# Editing a minibinder against a TfoX N-terminal domain protein

The target is a TfoX N-terminal domain-containing protein from Pseudomonadota.

Target sequence: MPRRNEFLALVLDLMAALGVISSRAMFGGHGLYCNGLFIAIVTGDKLYFKADAQSQPRFESAGLQRFQYTARGKPVQLMYYAAPAEVYESPQAMAEWGQLALAAAVRARRPARKKLN

Starting binder: SEEARREFRRRLENFLSGFEEFLTFFRAKVRALALGGESGEAHRRLLRQFIREARSHVRELERIIREYLRQQ

In silico complex, binder last:
């Protein structure tokens, strides 16, 4: 019998203003998709947003922690950042921060097609 | 139709981008196990998890292709 994840359900509800949201299992957590684009992960009852070089300063200036897998020796980091606490209190705040993740996902998808001129 | 082809390409591009992210997390997990000196059992558990979760991605791709072909 699958265990209900109340944190995941809360996150999905709050993100609904951002777009069509879905989730998939992802190595002990959940990958979150907006309009089919991967934008976030949920693991250990924490939400992490996809980031890139353009959005990273917003997360770092807010003091938000970068996602990492713990290992003896060096950590293994990915370009994902913890969501600030305000996203859990307001769908508007969730959508504002989620938009940064969606924009990063759009930028990562593909550069503009090669022109046929 | 041009609309159907455009929508198919959009969905396919989004799928591929998301699958690349899935692989990125898998590689990070493999690296974390290696750096931590984890057992062969831990690696086998991760492989089984990868196979199980990869099936979900394959089914989504199949759904995208089938929906496009239905519109032809």
């Amino acid at each position: 019998m699958p265990r209900r994840n109340e944190f995941l359900a809360l996150v999905l509800d709050l993100m609904a203003a951002l777009g069509v949201i879905s989730s998939r299992a992802m190595f002990g957590g959940h990958g979150l998709y907006c309009n089919g684009l991967f934008i976030a992960i949920v693991t250990g009852d924490k939400l992490y947003f996809k980031a890139d070089a353009q959005s990273q300063p917003r997360f770092e200036s807010a003091g938000l922690q970068r996602f990492q897998y713990t290992a003896r020796g060096k950590p293994v980091q990915l370009m994902y950042y913890a969501a600030p606490a305000e996203v859990y209190e307001s769908p508007q705040a969730m959508a504002e921060w989620g938009q940064l993740a969606l924009a990063a996902a759009v930028r990562a998808r593909r550069p503009a097609r090669k022109k046929l001129n | 139709s041009e609309e159907a082809r455009r929508e198919f390409r959009r969905r396919l591009e989004n799928f591929l981008s998301g699958f690349e992210e899935f692989l990125t997390f898998f590689r990070a997990k493999v690296r974390a196990l290696a750096l931590g000196g984890e057992s062969g059992e831990a690696h086998r558990r991760l492989l089984r998890q990868f196979i199980r979760e990869a099936r979900s991605h394959v089914r989504e791709l199949e759904r995208i292709i089938r929906e496009y072909l239905r519109q032809q």

Every structure and effect on binding described here is a computed prediction, not a measurement.

## The contacts around target Phe27 and Arg24

Problem: On binder helix 1, Glu20 has no steady partner, while Phe22 rests against target Met26 and Phe27. What does E20R+F22W do?

Solution: The pair is predicted to boost binding, and this variant becomes the parent, the design on which further edits are made. Trp22 keeps both partners, Arg20 grazes target Ala108, and binder Lys29 gains a hydrogen bond to the target's Phe27 backbone. The larger ring may cover this hydrophobic patch better, though neither edit is tested alone.

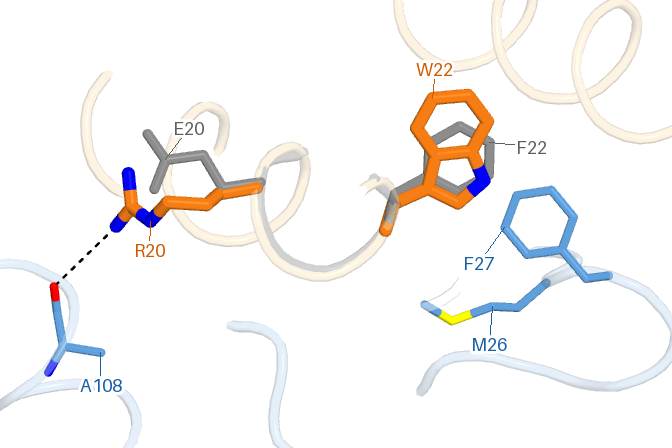
E20R+F22W beside target Met26, Phe27 and Ala108, with old side chains gray, new ones orange and target residues blue. These views use one predicted model apiece and draw its polar contacts as dashes; a bond that most other predictions lack is treated as absent in the text.

Problem: His57, on binder helix 2, lies against target Arg24. How does H57L fare?

Solution: Computed binding is about the same, so the parent stays. Leu57 also meets Arg24, and binder Glu60 gains a salt bridge to that arginine. The contact apparently does not require a histidine ring.

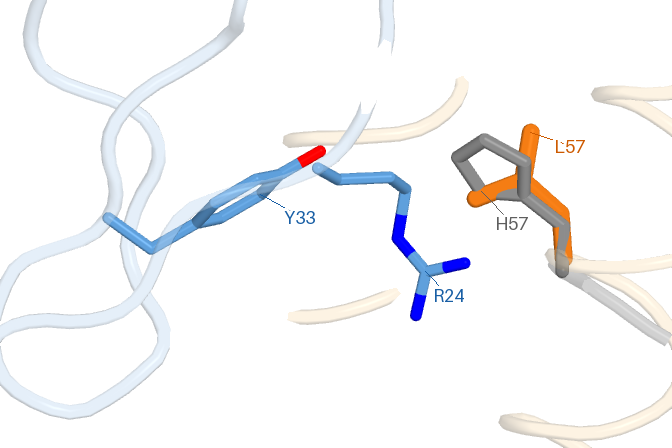
H57L near target Arg24 and Tyr33.

## Along binder helix 1

Problem: Binder Glu13 touches target Arg109 and forms a salt bridge with Arg110. Binder Lys29 bonds to the target's Phe27 backbone and leans on Tyr69. What follows from E13R+K29M?

Solution: The modelled interface deteriorates, and both edits are dropped. Arg13 puts positive charge beside target Arg109, while Met29 touches Phe27 and Tyr69 without the hydrogen bond. Repulsion, the missing bond or both could be responsible.

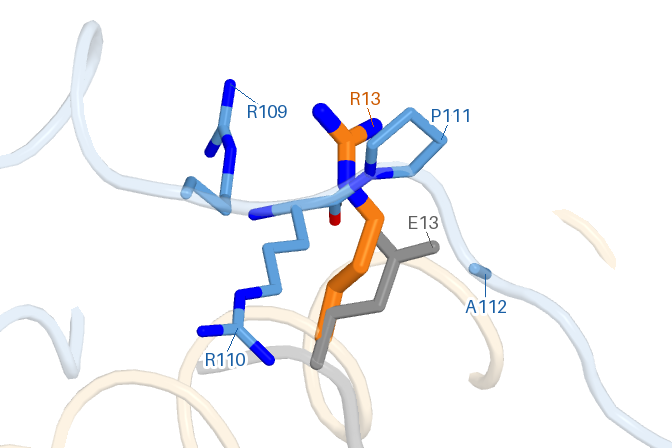
E13R beside target Arg109 and Arg110.

Problem: Binder Asn14 hydrogen-bonds to target Arg109 and the Asn35 backbone, and touches Gly36 and Leu37. What happens with N14W?

Solution: This variant comes out behind in the prediction, so Asn14 stays. Tryptophan reaches the same residues but makes neither hydrogen bond, suggesting that bulk cannot replace a small amide's polar interactions here.

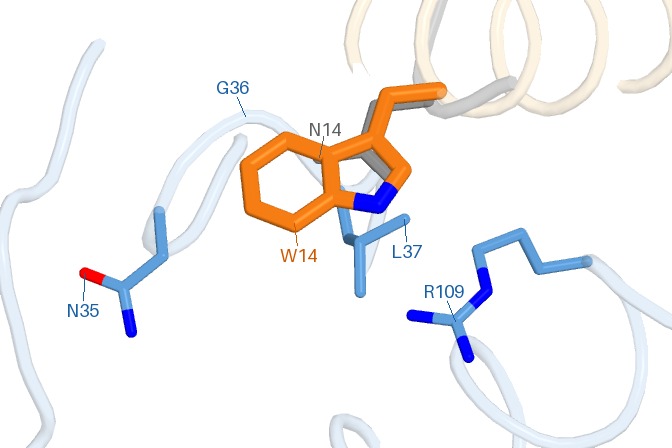
N14W with target Asn35, Gly36, Leu37 and Arg109.

Problem: Binder Ala28 sits against target Tyr69 and Leu78. What is the effect of A28F?

Solution: The edit is expected to hurt and is not kept. Phe28 additionally reaches target Phe67 and Val76, but binder Phe25 and Lys29 lose target Tyr69, and Lys29 loses its backbone bond. The ring probably gains its contacts by crowding its neighbours.

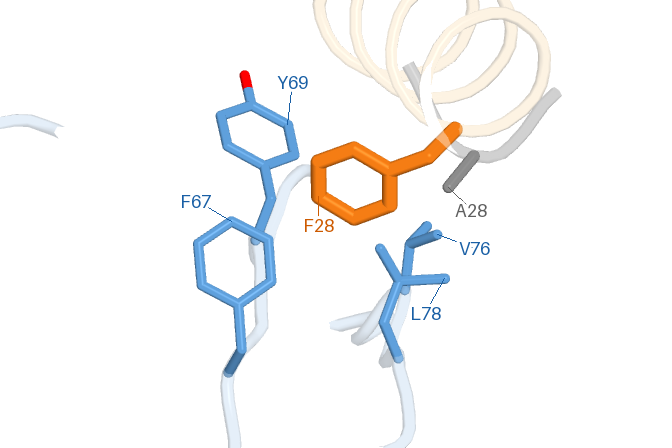
A28F among target Phe67, Tyr69, Val76 and Leu78.

Problem: Binder Lys29 engages the target's Phe27 backbone and Tyr69, while Glu60, on helix 2, only brushes target Arg24. How does K29M+E60N compare with the parent?

Solution: Computed binding goes down, and the parent stands. Met29 again touches both rings without a hydrogen bond, and Asn60 remains marginal. A new salt bridge from binder Glu38 to target Arg72 does not compensate. Both setbacks with K29M point toward the lysine's bond mattering, although each includes another edit.

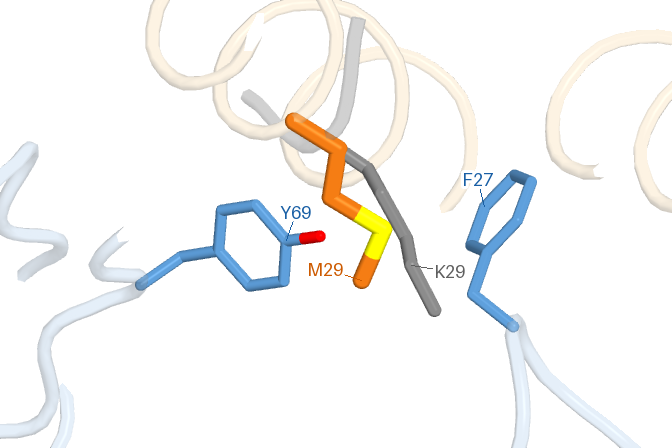
K29M beside target Phe27 and Tyr69.

Problem: Binder Phe25 nestles among target Met26, Phe27, Phe38, Ile41, Phe67, Tyr69, Leu78 and Tyr80. What does F25R do?

Solution: The variant falls far behind in the prediction and is discarded. It cannot be placed reliably on the target, so its contacts are unknown. Burying a charge in this hydrophobic pocket is probably very costly.

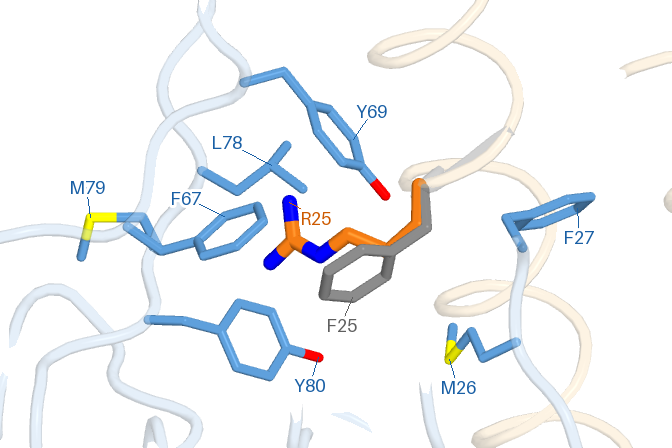
F25R laid onto the parent's pose, with target Met26, Phe27, Phe67, Tyr69, Leu78 and Tyr80.

Problem: Binder Glu13 meets target Arg109 and pairs with Arg110, while binder Phe26 touches target Phe27. What comes of E13Q+F26H?

Solution: Together they are predicted to diminish binding, and neither is kept. Gln13 trades the salt bridge for a bond to the Arg110 backbone. His26 still touches Phe27, but binder Lys29 loses its bond there. A more polar ring may support that target loop less well, though the edits cannot be separated.

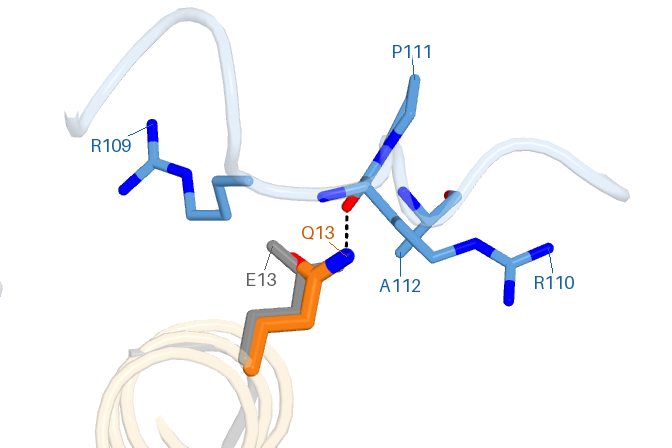
E13Q near target Arg109 and Arg110.

Problem: Binder Glu21 touches target Phe38, forms a salt bridge with Lys50 and hydrogen-bonds to Tyr80. Binder Leu35 contacts target Ala71. How does E21H+L35I fare?

Solution: The modelled interface deteriorates sharply, so the parent stays. His21 touches Phe38 and hydrogen-bonds to Lys50, but the salt bridge and Tyr80 bond are gone. Ile35 keeps Ala71 and adds target Arg72, making the lost carboxylate the likelier cause.

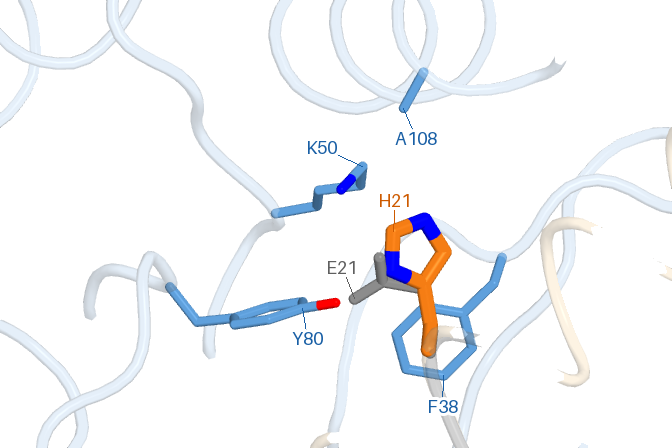
E21H with target Phe38, Lys50 and Tyr80.

Problem: Binder Gly18 lies just within reach of target Tyr33 and Phe38, and binder Ala28 meets target Tyr69 and Leu78. What happens with G18I+A28I?

Solution: Computed binding goes down steeply, and the pair is rejected. No dependable bound arrangement emerges. Branched side chains may not fit where the helix runs close to the target, but either edit could be to blame.

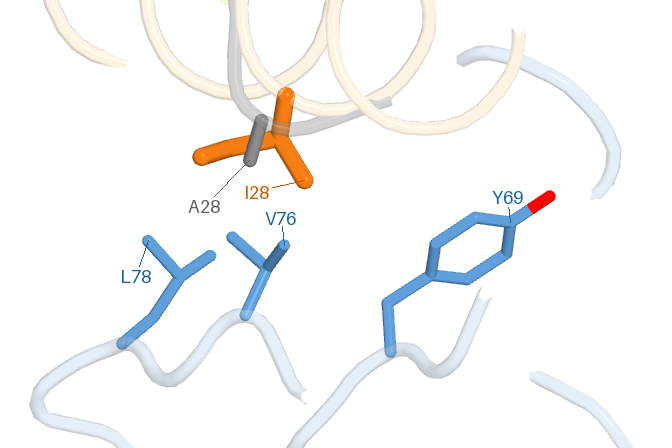
A28I near target Tyr69, Val76 and Leu78.

Problem: Binder Ser17 makes only glancing contact with target Arg109. What does S17Q change?

Solution: The variant comes out ahead in the prediction and becomes the parent. Gln17 lies against target Leu37, Phe38, Ala108 and Arg109 and hydrogen-bonds to the Phe38 backbone. Its extra length seems to bridge a gap that serine cannot, bringing an amide to a backbone partner.

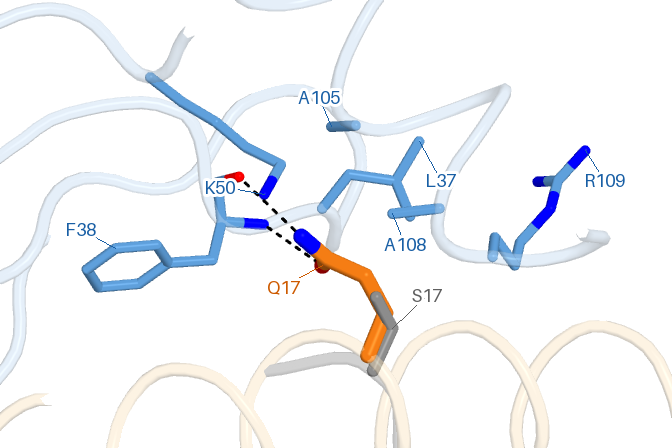
S17Q among target Leu37, Phe38, Ala108 and Arg109.

Problem: Binder Arg31 rests on target Val76. What is the effect of R31L?

Solution: Predicted binding holds level, and Arg31 is retained. Leucine touches the same valine, so this contact probably depends on side-chain carbons more than on charge.

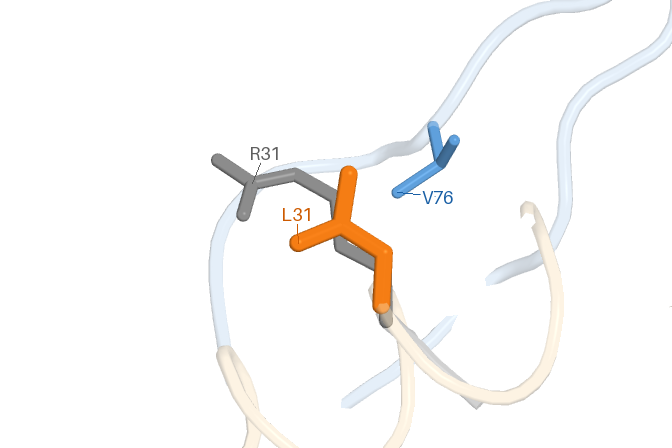
R31L beside target Val76.

## Where both helices meet target Phe27

Problem: Leu46, on binder helix 2, sits against target Phe27. How does L46W fare?

Solution: It is expected to hurt, so leucine stays. Trp46 only skims Phe27, and binder Lys29 loses its bond to that residue's backbone, although binder His57 gains one to target Arg24. The bulky ring likely fits poorly in the space that leucine fills.

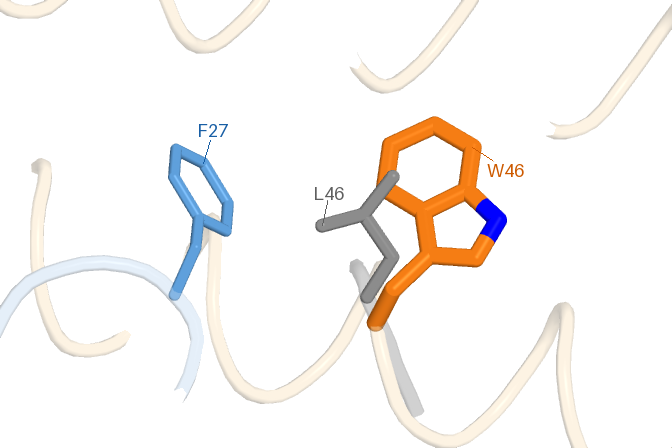
L46W beside target Phe27.

Problem: Glu53, also on binder helix 2, runs along target Ala25, Met26 and Phe27 and hydrogen-bonds to the Phe27 backbone. What does E53Y do?

Solution: The modelled interface deteriorates, and the edit is dropped. Tyr53 keeps those neighbours but not the bond, and binder Phe25 and Lys29 lose their interactions with Phe27. Contacts around target Arg24 also rearrange. The carboxylate may hold the target loop in position for helix 1.

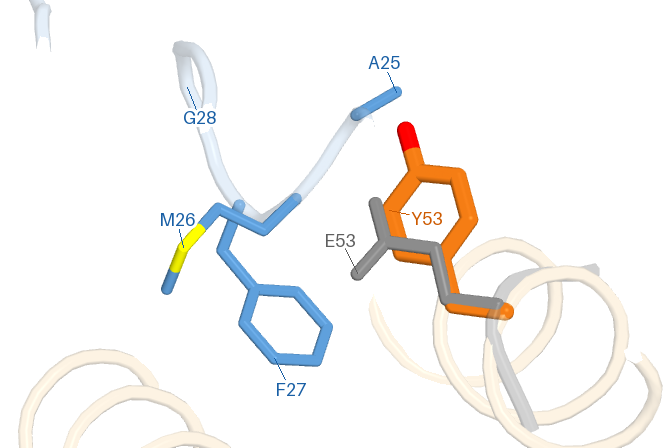
E53Y along target Ala25, Met26, Phe27 and Gly28.

Problem: Binder Phe25 fills the pocket that includes target Phe38, Ile41 and Phe67, while binder Leu35 touches target Ala71. What follows from F25E+L35Y?

Solution: The pair is predicted to diminish binding greatly and is discarded. Its placement is too uncertain for contacts to be read. Tyr35 may contribute, but together with F25R, the result suggests a pocket that resists charge of either sign.

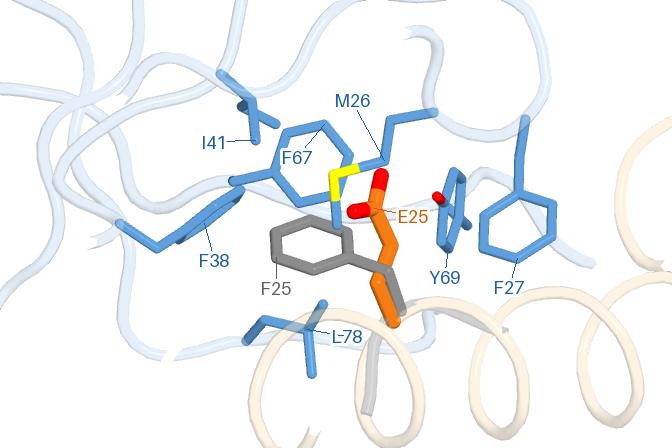
F25E laid onto the parent's pose, with target Met26, Phe27, Phe38, Ile41, Phe67, Tyr69 and Leu78.

Problem: Binder Phe26 touches target Phe27, and binder Glu53 bonds to that residue's backbone. How does F26L+E53L compare?

Solution: It comes out behind in the prediction, leaving the parent in place. Both leucines keep the old neighbours, but the backbone bonds from binder positions 53 and 29 vanish, as does binder Phe25's contact with Phe27. The resemblance to E53Y implicates the lost glutamate, without clearing F26L.

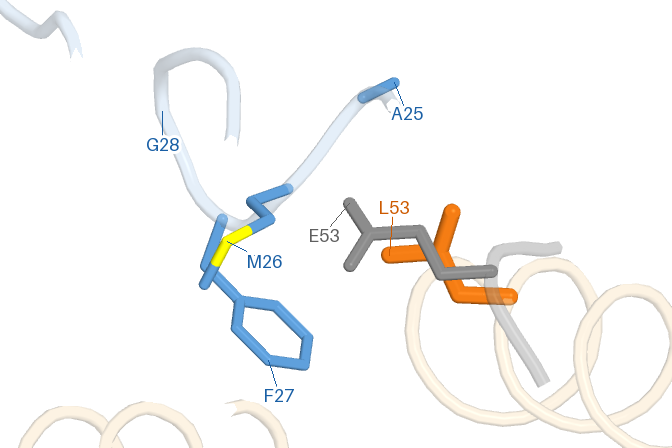
E53L along target Ala25, Met26, Phe27 and Gly28.

## The polar contacts flanking the pocket

Problem: In the current parent, Arg20 hydrogen-bonds to the target's Ala108 backbone, and Ser56 on helix 2 bonds to target Arg24. What happens with R20K+S56A?

Solution: Computed binding hardly moves, and the parent stays. Lys20 has no steady partner, Ala56 only brushes Arg24, and binder Gln17 loses touch with Ala108. The lost bonds may be worth little because water competes for them.

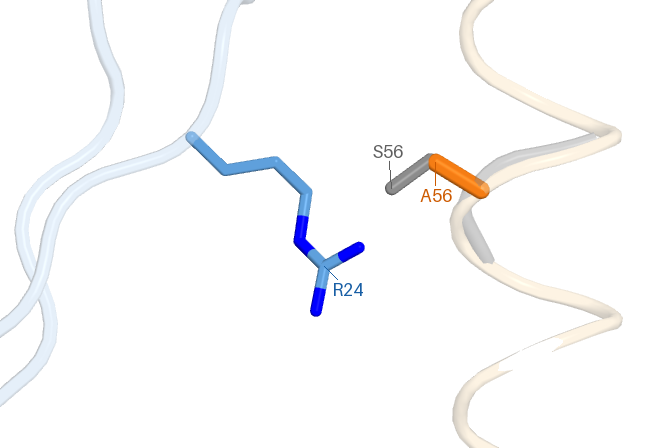
S56A beside target Arg24.

Problem: Binder Glu13 now simply rests on target Arg109, while binder Glu21 engages target Phe38, Lys50 and Tyr80. What does E13G+E21D do?

Solution: The prediction is essentially unchanged, and the edits are not adopted. Gly13 scarcely reaches Arg109, but Asp21 preserves the Phe38 contact, the Lys50 salt bridge and the Tyr80 bond. Set beside the E21H variant, this suggests that charge matters more than length at position 21.

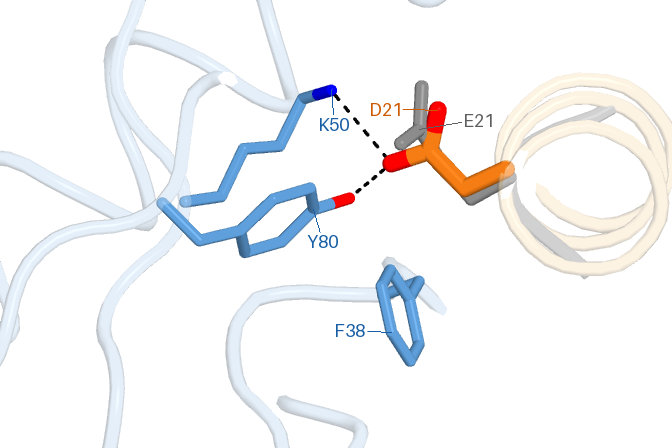
E21D with target Phe38, Lys50 and Tyr80.

## The whole interface

The best design in the predictions carries S17Q+E20R+F22W: SEEARREFRRRLENFLQGFREWLTFFRAKVRALALGGESGEAHRRLLRQFIREARSHVRELERIIREYLRQQ

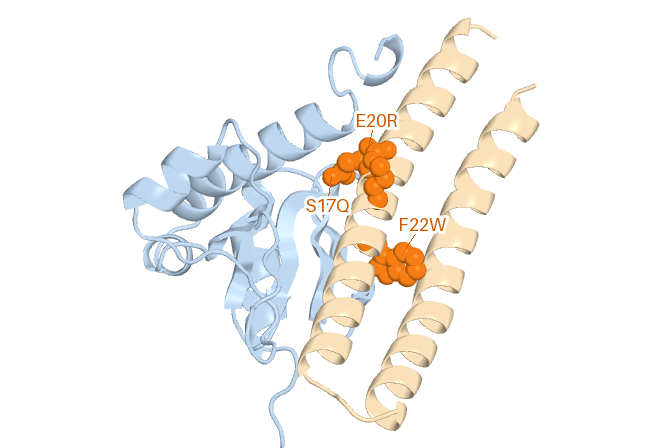
The final complex, with the target pale blue, the binder pale orange and side chains that differ from the start as orange spheres.

The predictions favor a binder with Phe25 in the target's hydrophobic pocket and an acidic residue at position 21 facing target Lys50 and Tyr80. They also favor polar side chains that reach the target's backbone: Gln17 at target Phe38, and Lys29 and Glu53 at target Phe27. Binder Asn14 is preferred to tryptophan. The target's Phe27 ring appears best served by the hydrophobic binder residues Trp22, Phe26, Leu46 and Phe50, although Trp22 is introduced only alongside Arg20.

Binder positions 13, 20, 31, 56 and 57 each tolerate at least one replacement with little computed change. The predictions argue against charge at position 25, loss of the acids at 21 and 53, and added bulk at 14, 28, 46 and possibly 18. Extra reach is expected to help where it finds a new partner while leaving existing hydrogen bonds intact.